The site considered here, on a C-type lysozyme inhibitor domain-containing protein from Ideonella, poses a problem of mixed chemistry. Its strands display tryptophans and small residues that invite nonpolar packing, yet among and beside them lie arginines, lysines and aspartates, whose charges are costly to bury without a partner.

Target sequence: MNRPLLWLALAGLSFAACSGVQASSARYHCEGGLVLQADLTPRAGRVLAGQTWWAVKRLREPAVRYRDDKKIVTLAMMGRRATWQEGNGPVLNCELVQPDFPHKF

Starting binder, a 120-residue nanobody: DVQLVESGGGLVQAGGSLGLSCAASGTISSISYMGWYRQAPGKQREMVATSFDEDSFLYADSAKGRFTISRDNAKNTVYLQMNSLKPEDTAVYYCNYLGRDSNGRFKEYWGQGTQVTVSS

The two are predicted to dock like this:
Amino acid sequence: MNRPLLWLALAGLSFAACSGVQASSARYHCEGGLVLQADLTPRAGRVLAGQTWWAVKRLREPAVRYRDDKKIVTLAMMGRRATWQEGNGPVLNCELVQPDFPHKF
Amino acid sequence: DVQLVESGGGLVQAGGSLGLSCAASGTISSISYMGWYRQAPGKQREMVATSFDEDSFLYADSAKGRFTISRDNAKNTVYLQMNSLKPEDTAVYYCNYLGRDSNGRFKEYWGQGTQVTVSS
Repeated sequence: MNRPLLWLALAGLSFAACSGVQASSARYHCEGGLVLQADLTPRAGRVLAGQTWWAVKRLREPAVRYRDDKKIVTLAMMGRRATWQEGNGPVLNCELVQPDFPHKF
Repeated sequence: DVQLVESGGGLVQAGGSLGLSCAASGTISSISYMGWYRQAPGKQREMVATSFDEDSFLYADSAKGRFTISRDNAKNTVYLQMNSLKPEDTAVYYCNYLGRDSNGRFKEYWGQGTQVTVSS
């Protein structure tokens, strides 16, 4: 009866560790001069693309991709590279910007 | 449009606890993120904690281990439990909501803020 709580506690610890370590903001510079500011966890996040915020969720697949609820935008992450697409527009190649100053924005 | 009502601020002794709540009403989108920012006098507003869904949370380093964000989706309400409070936690705490407006565009909404004062 109470042994699932121990199992869930280990799973919860994994989420807490990811959540605590994943106070991670990343900035990408993309083709065409677009700047992305991404605040991401393993399940969800938000992306400021230019002046527009997007609330996004991670897709349930091996690839690391995030999309909004209406599937208008896609952020795909591959190490230090990413791609960004809005609607049927071009897929923009993006590169992670090395932080100029840690967590000061 | 979305209205945010914050409550739970006040004066507390160092080492004490406070719980904040923020209820969102109006046109609530099916995907919405809610969180807490704070601003101390003479400082920039900073993120404290954000809830992306019921099990995805983002905490500032200053909040980890002491503060807990939680969310009641049925009430469109986000909570911040603050424990082991320190004088440097003194600030105006603002509720933040990100969701789609009536035109389907993502928009940020901010509460009026609630004062938290931690005395030594």

Residues are numbered sequentially along each chain, not by an antibody scheme. All structures and binding changes come from a structure prediction model's assessment of each variant, and none is measured. Each variant is made from the running best, initially the starting design.

## Variant 1: F106Y

The F106Y mutant should bind the target about as well as the running best. In CDR3, Phe106 lies against target Trp53, Trp54 and Ala55. Tyrosine preserves this packing and adds a hydrogen bond to the Ala55 backbone, perhaps only repaying the cost of desolvating its hydroxyl. The change is not kept.

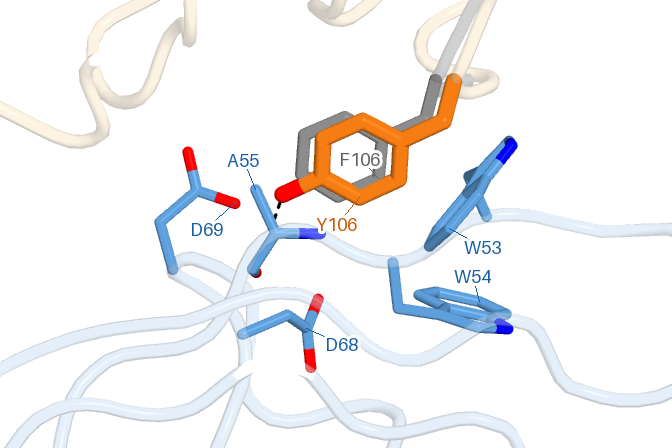
F106Y near target Trp53, Trp54 and Ala55, with the old binder laid onto the new pose, the old side chain gray, the new one orange and target residues blue. Throughout, dashed lines are the polar contacts of just the one model drawn; the text counts only contacts that most of the models share.

## Variant 2: I31K and L58Y

Variant I31K/L58Y is predicted to be a severely compromised binder. Ile31 in CDR1 contacts target Ala55, Lys57 and Asp69, while Leu58 in CDR2 contacts target Ala23 and Asp39. The variant cannot be placed reliably, so its contacts are unknown and neither change can be blamed alone.

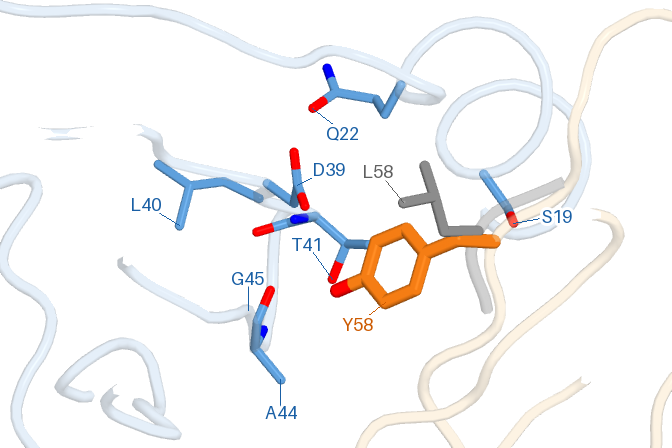
L58Y near target Gln22, Asp39 and Thr41, with the variant laid onto the earlier pose.

## Variant 3: L98T

With L98T, predicted binding goes down sharply. Leu98 in CDR3 rests against target Arg46 and Trp53. No dependable pose emerges for the variant, but the shorter, more polar threonine plausibly fails to fill that space.

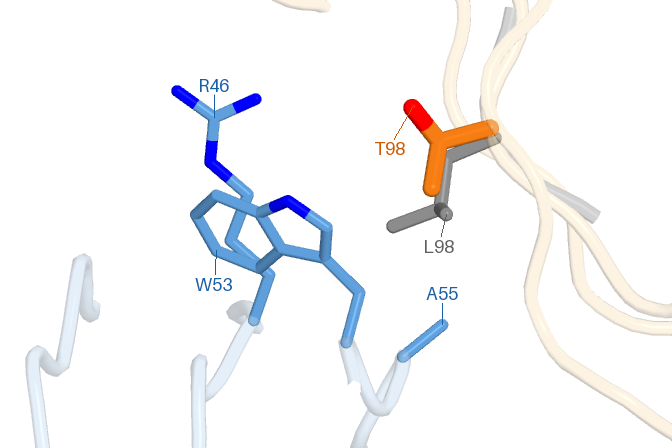
L98T, superposed on the earlier pose, beside target Arg46, Trp53 and Ala55.

## Variant 4: S56F

Once S56F is introduced, binding is expected to decrease greatly relative to the running best. Ser56 in CDR2 only grazes target Thr41 and Arg43. A phenyl ring may be too bulky here, although the variant's placement is too uncertain to show a clash.

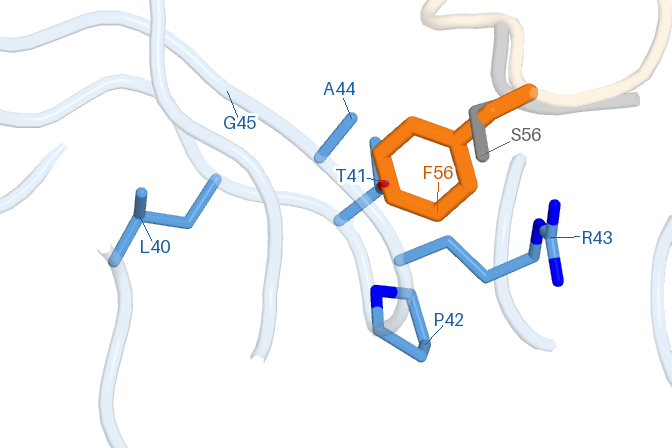
S56F, superposed on the earlier pose, beside target Thr41 and Arg43.

## Variant 5: F106M and E108Q

The predicted effect of F106M with E108Q on affinity is strongly beneficial. In CDR3, Met106 retains packing against target Trp54 and Ala55 but leaves Trp53, and Gln108 only brushes that tryptophan, against which Glu108 packed. Elsewhere, binder Tyr59 gains packing and a backbone hydrogen bond with target Gln22. A flexible side chain and one less charge may let the binder settle better, but their contributions cannot be separated. Both changes are carried forward.

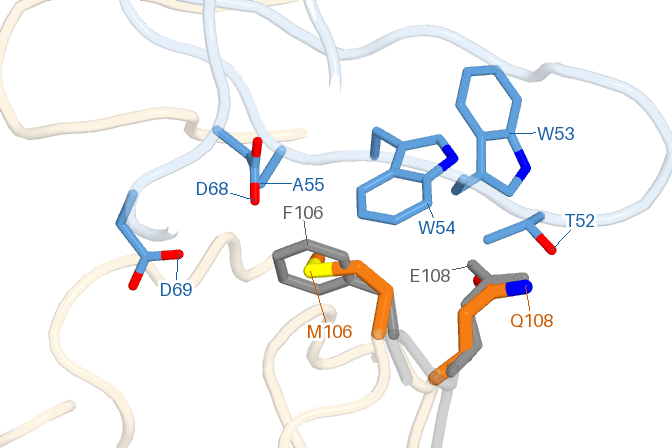
F106M and E108Q beside target Trp53, Trp54 and Ala55.

## Variant 6: Y33V

In comparison to the running best, the binder carrying Y33V shows a gain in predicted affinity. Tyr33 in CDR1 hydrogen-bonds to the target backbone at Gly45 and Val56; valine gives up both bonds but still packs against Arg46 and Ala55. Binder Phe57 gains contacts with target Val21 and Gln22, while binder Tyr59 loses its hold on Gln22. The smaller residue may allow a better overall fit, and Y33V is retained.

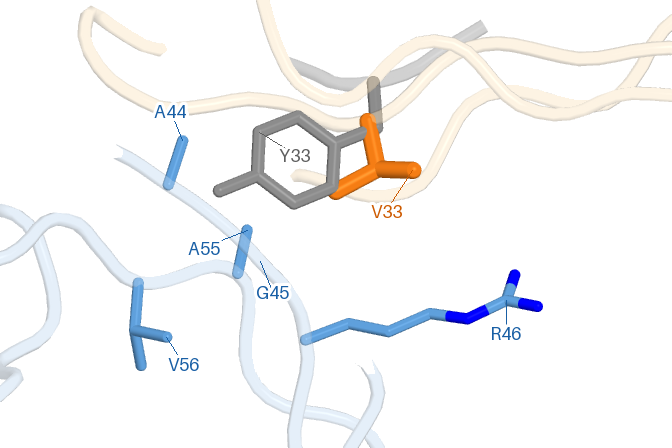
Y33V beside target Gly45, Arg46, Ala55 and Val56.

## Variant 7: L98H

The L98H mutant should bind far less avidly than the running best. Leu98 now contacts target Trp53 and Ala55, whereas histidine keeps only Trp53. The hydrogen bond from framework Tyr37 to target Arg46 disappears, as does the packing of binder Phe57 against target Val21 and Gln22. A polar ring appears ill suited to this nonpolar patch.

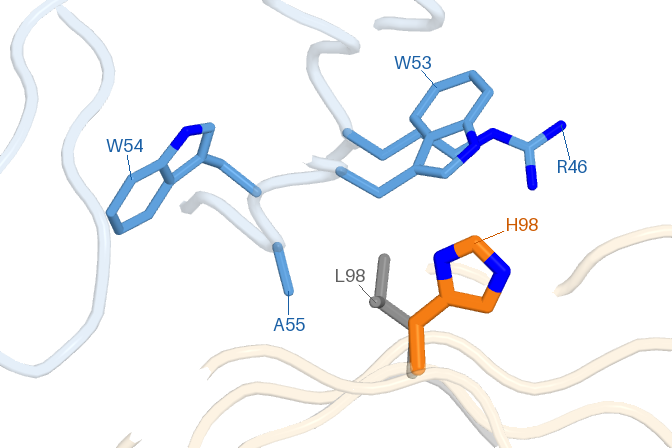
L98H beside target Arg46, Trp53 and Ala55.

## Variant 8: L58Y

Variant L58Y is modelled as a compromised binder. Tyrosine keeps leucine's contact with target Ala23 but loses Asp39, and its neighbour Phe57 no longer packs against target Val21 and Gln22. The larger ring seems to unsettle CDR2, which may also have contributed to the result of variant 2.

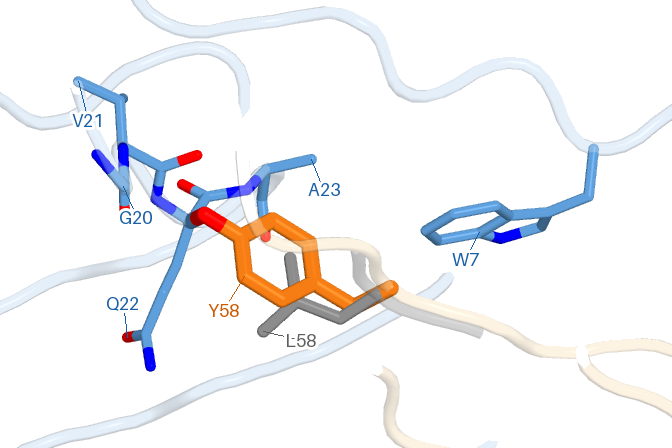
L58Y near target Val21, Gln22 and Ala23, with the old binder laid onto the new pose.

## Variant 9: D53N

With D53N, computed binding goes down. In the running best, Asp53 of CDR2 forms a salt bridge with target Lys57, while asparagine merely skims target Arg43 and Ala44. Since the two side chains are similar in size, the lost charge is the likely cause.

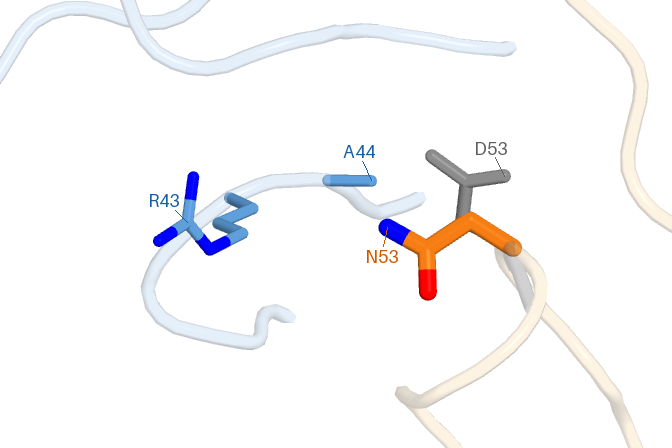
D53N near target Arg43 and Ala44, with the old binder laid onto the new pose.

## Variant 10: S32D and S56K

Once S32D and S56K are introduced, binding is expected to fall far below that of the running best. Position 32 in CDR1 scarcely meets target Ala55 as either residue. Ser56 now hydrogen-bonds to target Thr41; lysine loses this bond and lies against target Val21, Thr41 and Arg43, bringing two positive charges together. The pose shifts and the binder's Asp53 salt bridge breaks. Repulsion is a plausible cause, though S32D may contribute.

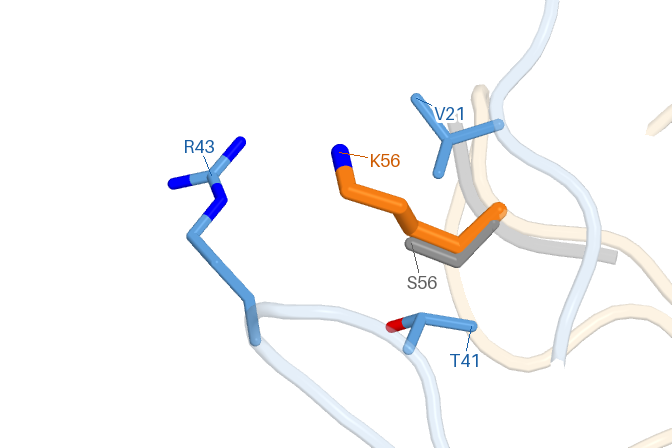
S56K near target Val21, Thr41 and Arg43, with the old binder laid onto the new pose.

## Variant 11: V33E

The predicted effect of V33E on affinity is detrimental. Glutamate gains a salt bridge with target Arg46 but loses valine's contact with Ala55, and binder Phe57 again loses packing. The ion pair apparently does not compensate for these losses and for desolvating a carboxylate.

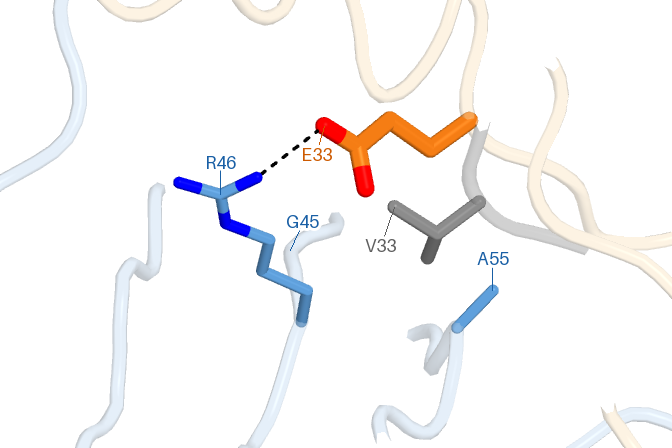
V33E beside target Gly45, Arg46 and Ala55.

## Variant 12: F57Q

Compared with the running best, the binder carrying F57Q shows a loss of predicted affinity. Phe57 in CDR2 covers target Gly20, Val21 and Gln22, and its backbone hydrogen-bonds to those of Val21 and Ala23. Glutamine preserves the bonds but not the packing, suggesting that the ring itself contributes.

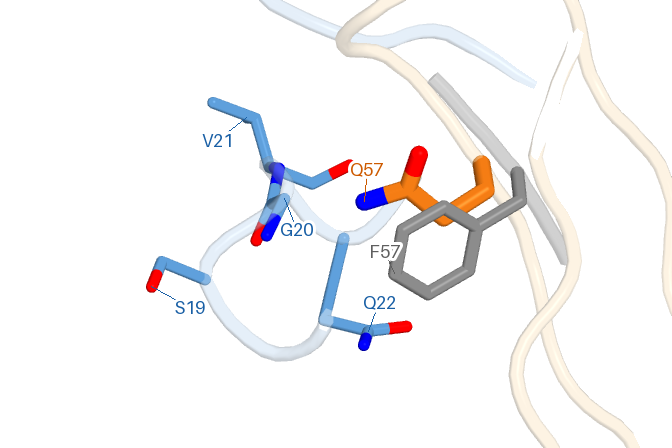
F57Q beside target Gly20, Val21 and Gln22.

## Variant 13: F57G and L58V

The F57G/L58V mutant should bind much less avidly than the running best. Gly57 retains only the backbone bond to target Val21, and Val58 reaches target Ala23 but not Asp39. The binder's Tyr37 hydrogen bond and Asp53 salt bridge are also lost. Together, the truncations probably loosen CDR2.

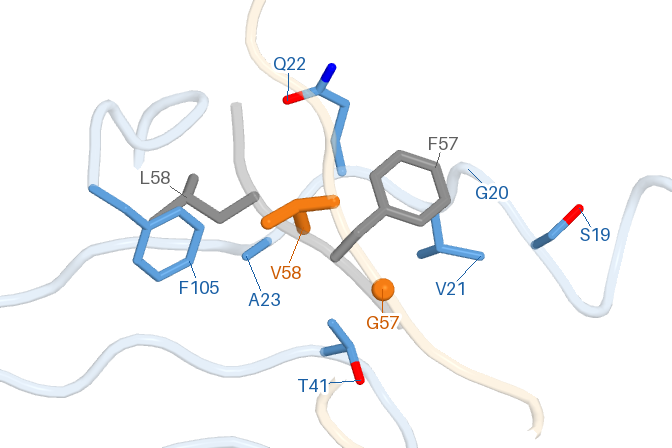
F57G and L58V beside target Val21, Gln22 and Ala23.

## Variant 14: L98Y

Variant L98Y is predicted to be a greatly weakened binder. Like histidine, tyrosine keeps target Trp53 but loses Ala55, along with the binder's Tyr37 hydrogen bond and much of its Phe57 packing. Since threonine also fares badly, this position seems to need both leucine's shape and its nonpolar character.

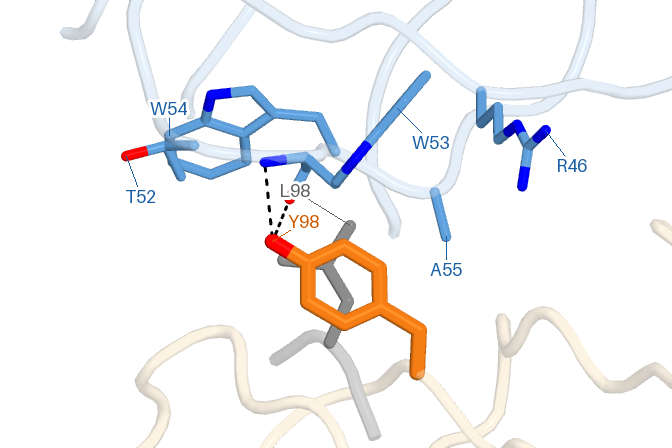
L98Y beside target Arg46, Trp53 and Ala55.

## Variant 15: R100S

With R100S, predicted binding stays essentially put. Arg100 in CDR3 forms salt bridges with target Asp68 and Asp69 and leans on Lys70. Serine instead hydrogen-bonds to Asp69, as binder Ser29 now does too, which may offset the loss. The running best keeps its arginine.

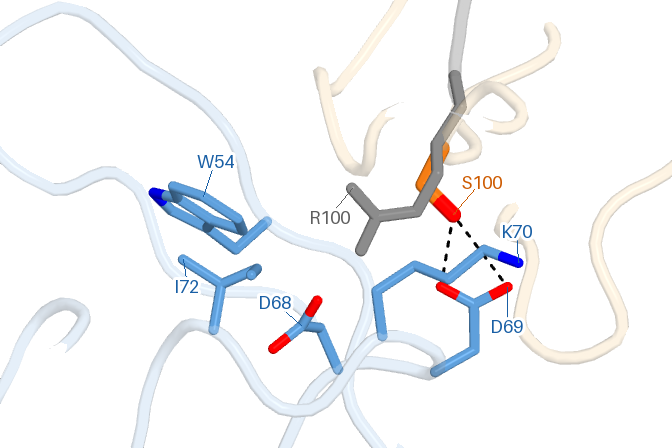
R100S beside target Asp68, Asp69 and Lys70.

## Variant 16: F52L

Once F52L is introduced, binding is expected to increase relative to the running best. At this CDR2 position, leucine keeps phenylalanine's contacts with target Ala44, Gly45 and Arg46 while releasing Ala23 and Asp39. Binder Asp53 gains a salt bridge with target Arg43 and packing against Ala44, which may outweigh the contacts that binder Phe57 loses with target Val21 and Gln22. The change is kept.

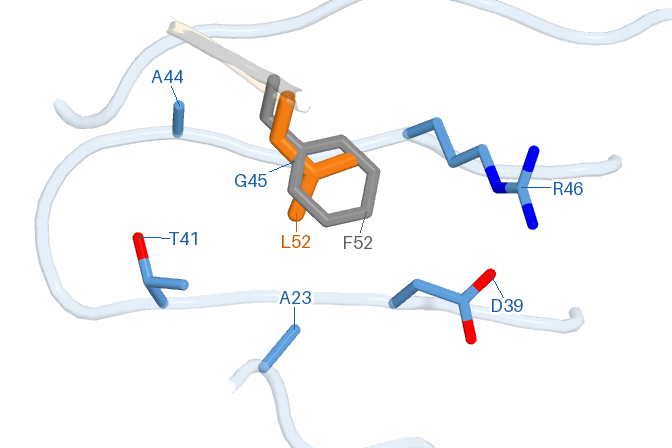
F52L beside target Ala44, Gly45 and Arg46.

## The resulting design

The best design overall combines Y33V, F52L, F106M and E108Q. It is predicted to bind far better than the starting nanobody, and its interface is modelled with confidence.

Final sequence: DVQLVESGGGLVQAGGSLGLSCAASGTISSISVMGWYRQAPGKQREMVATSLDEDSFLYADSAKGRFTISRDNAKNTVYLQMNSLKPEDTAVYYCNYLGRDSNGRMKQYWGQGTQVTVSS

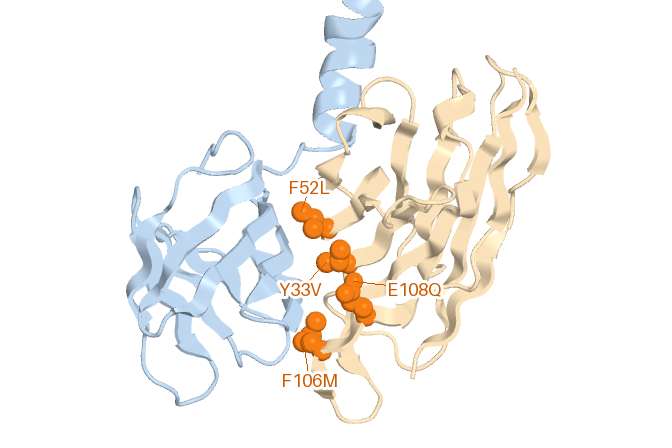
The final complex, with the target pale blue, the binder pale orange and side chains that differ from the start as orange spheres.

The predictions favor moderately sized nonpolar side chains against the target's strands. Binder Leu98 meets target Trp53 and Ala55 and tolerates none of the replacements tried, while Val33 and Leu52, both against target Arg46, outperform their aromatic predecessors. Binder Ile31 and Met106 also surround target Ala55, although methionine is supported only in combination with Gln108. Framework Tyr37 supplies a hydrogen bond to target Arg46.

In CDR2, the predictions favor a negative charge at Asp53, which joins Asp55 in pairing with target Arg43, a small hydrogen-bonding residue at position 56, phenylalanine at 57 and leucine at 58. Binder position 100 accepts either arginine or serine opposite the target's aspartates. The changes to avoid are polar or aromatic residues at 98, glutamate at 33, loss of the charge at 53 or the ring at 57, tyrosine at 58, and bulk or, probably, positive charge at 56.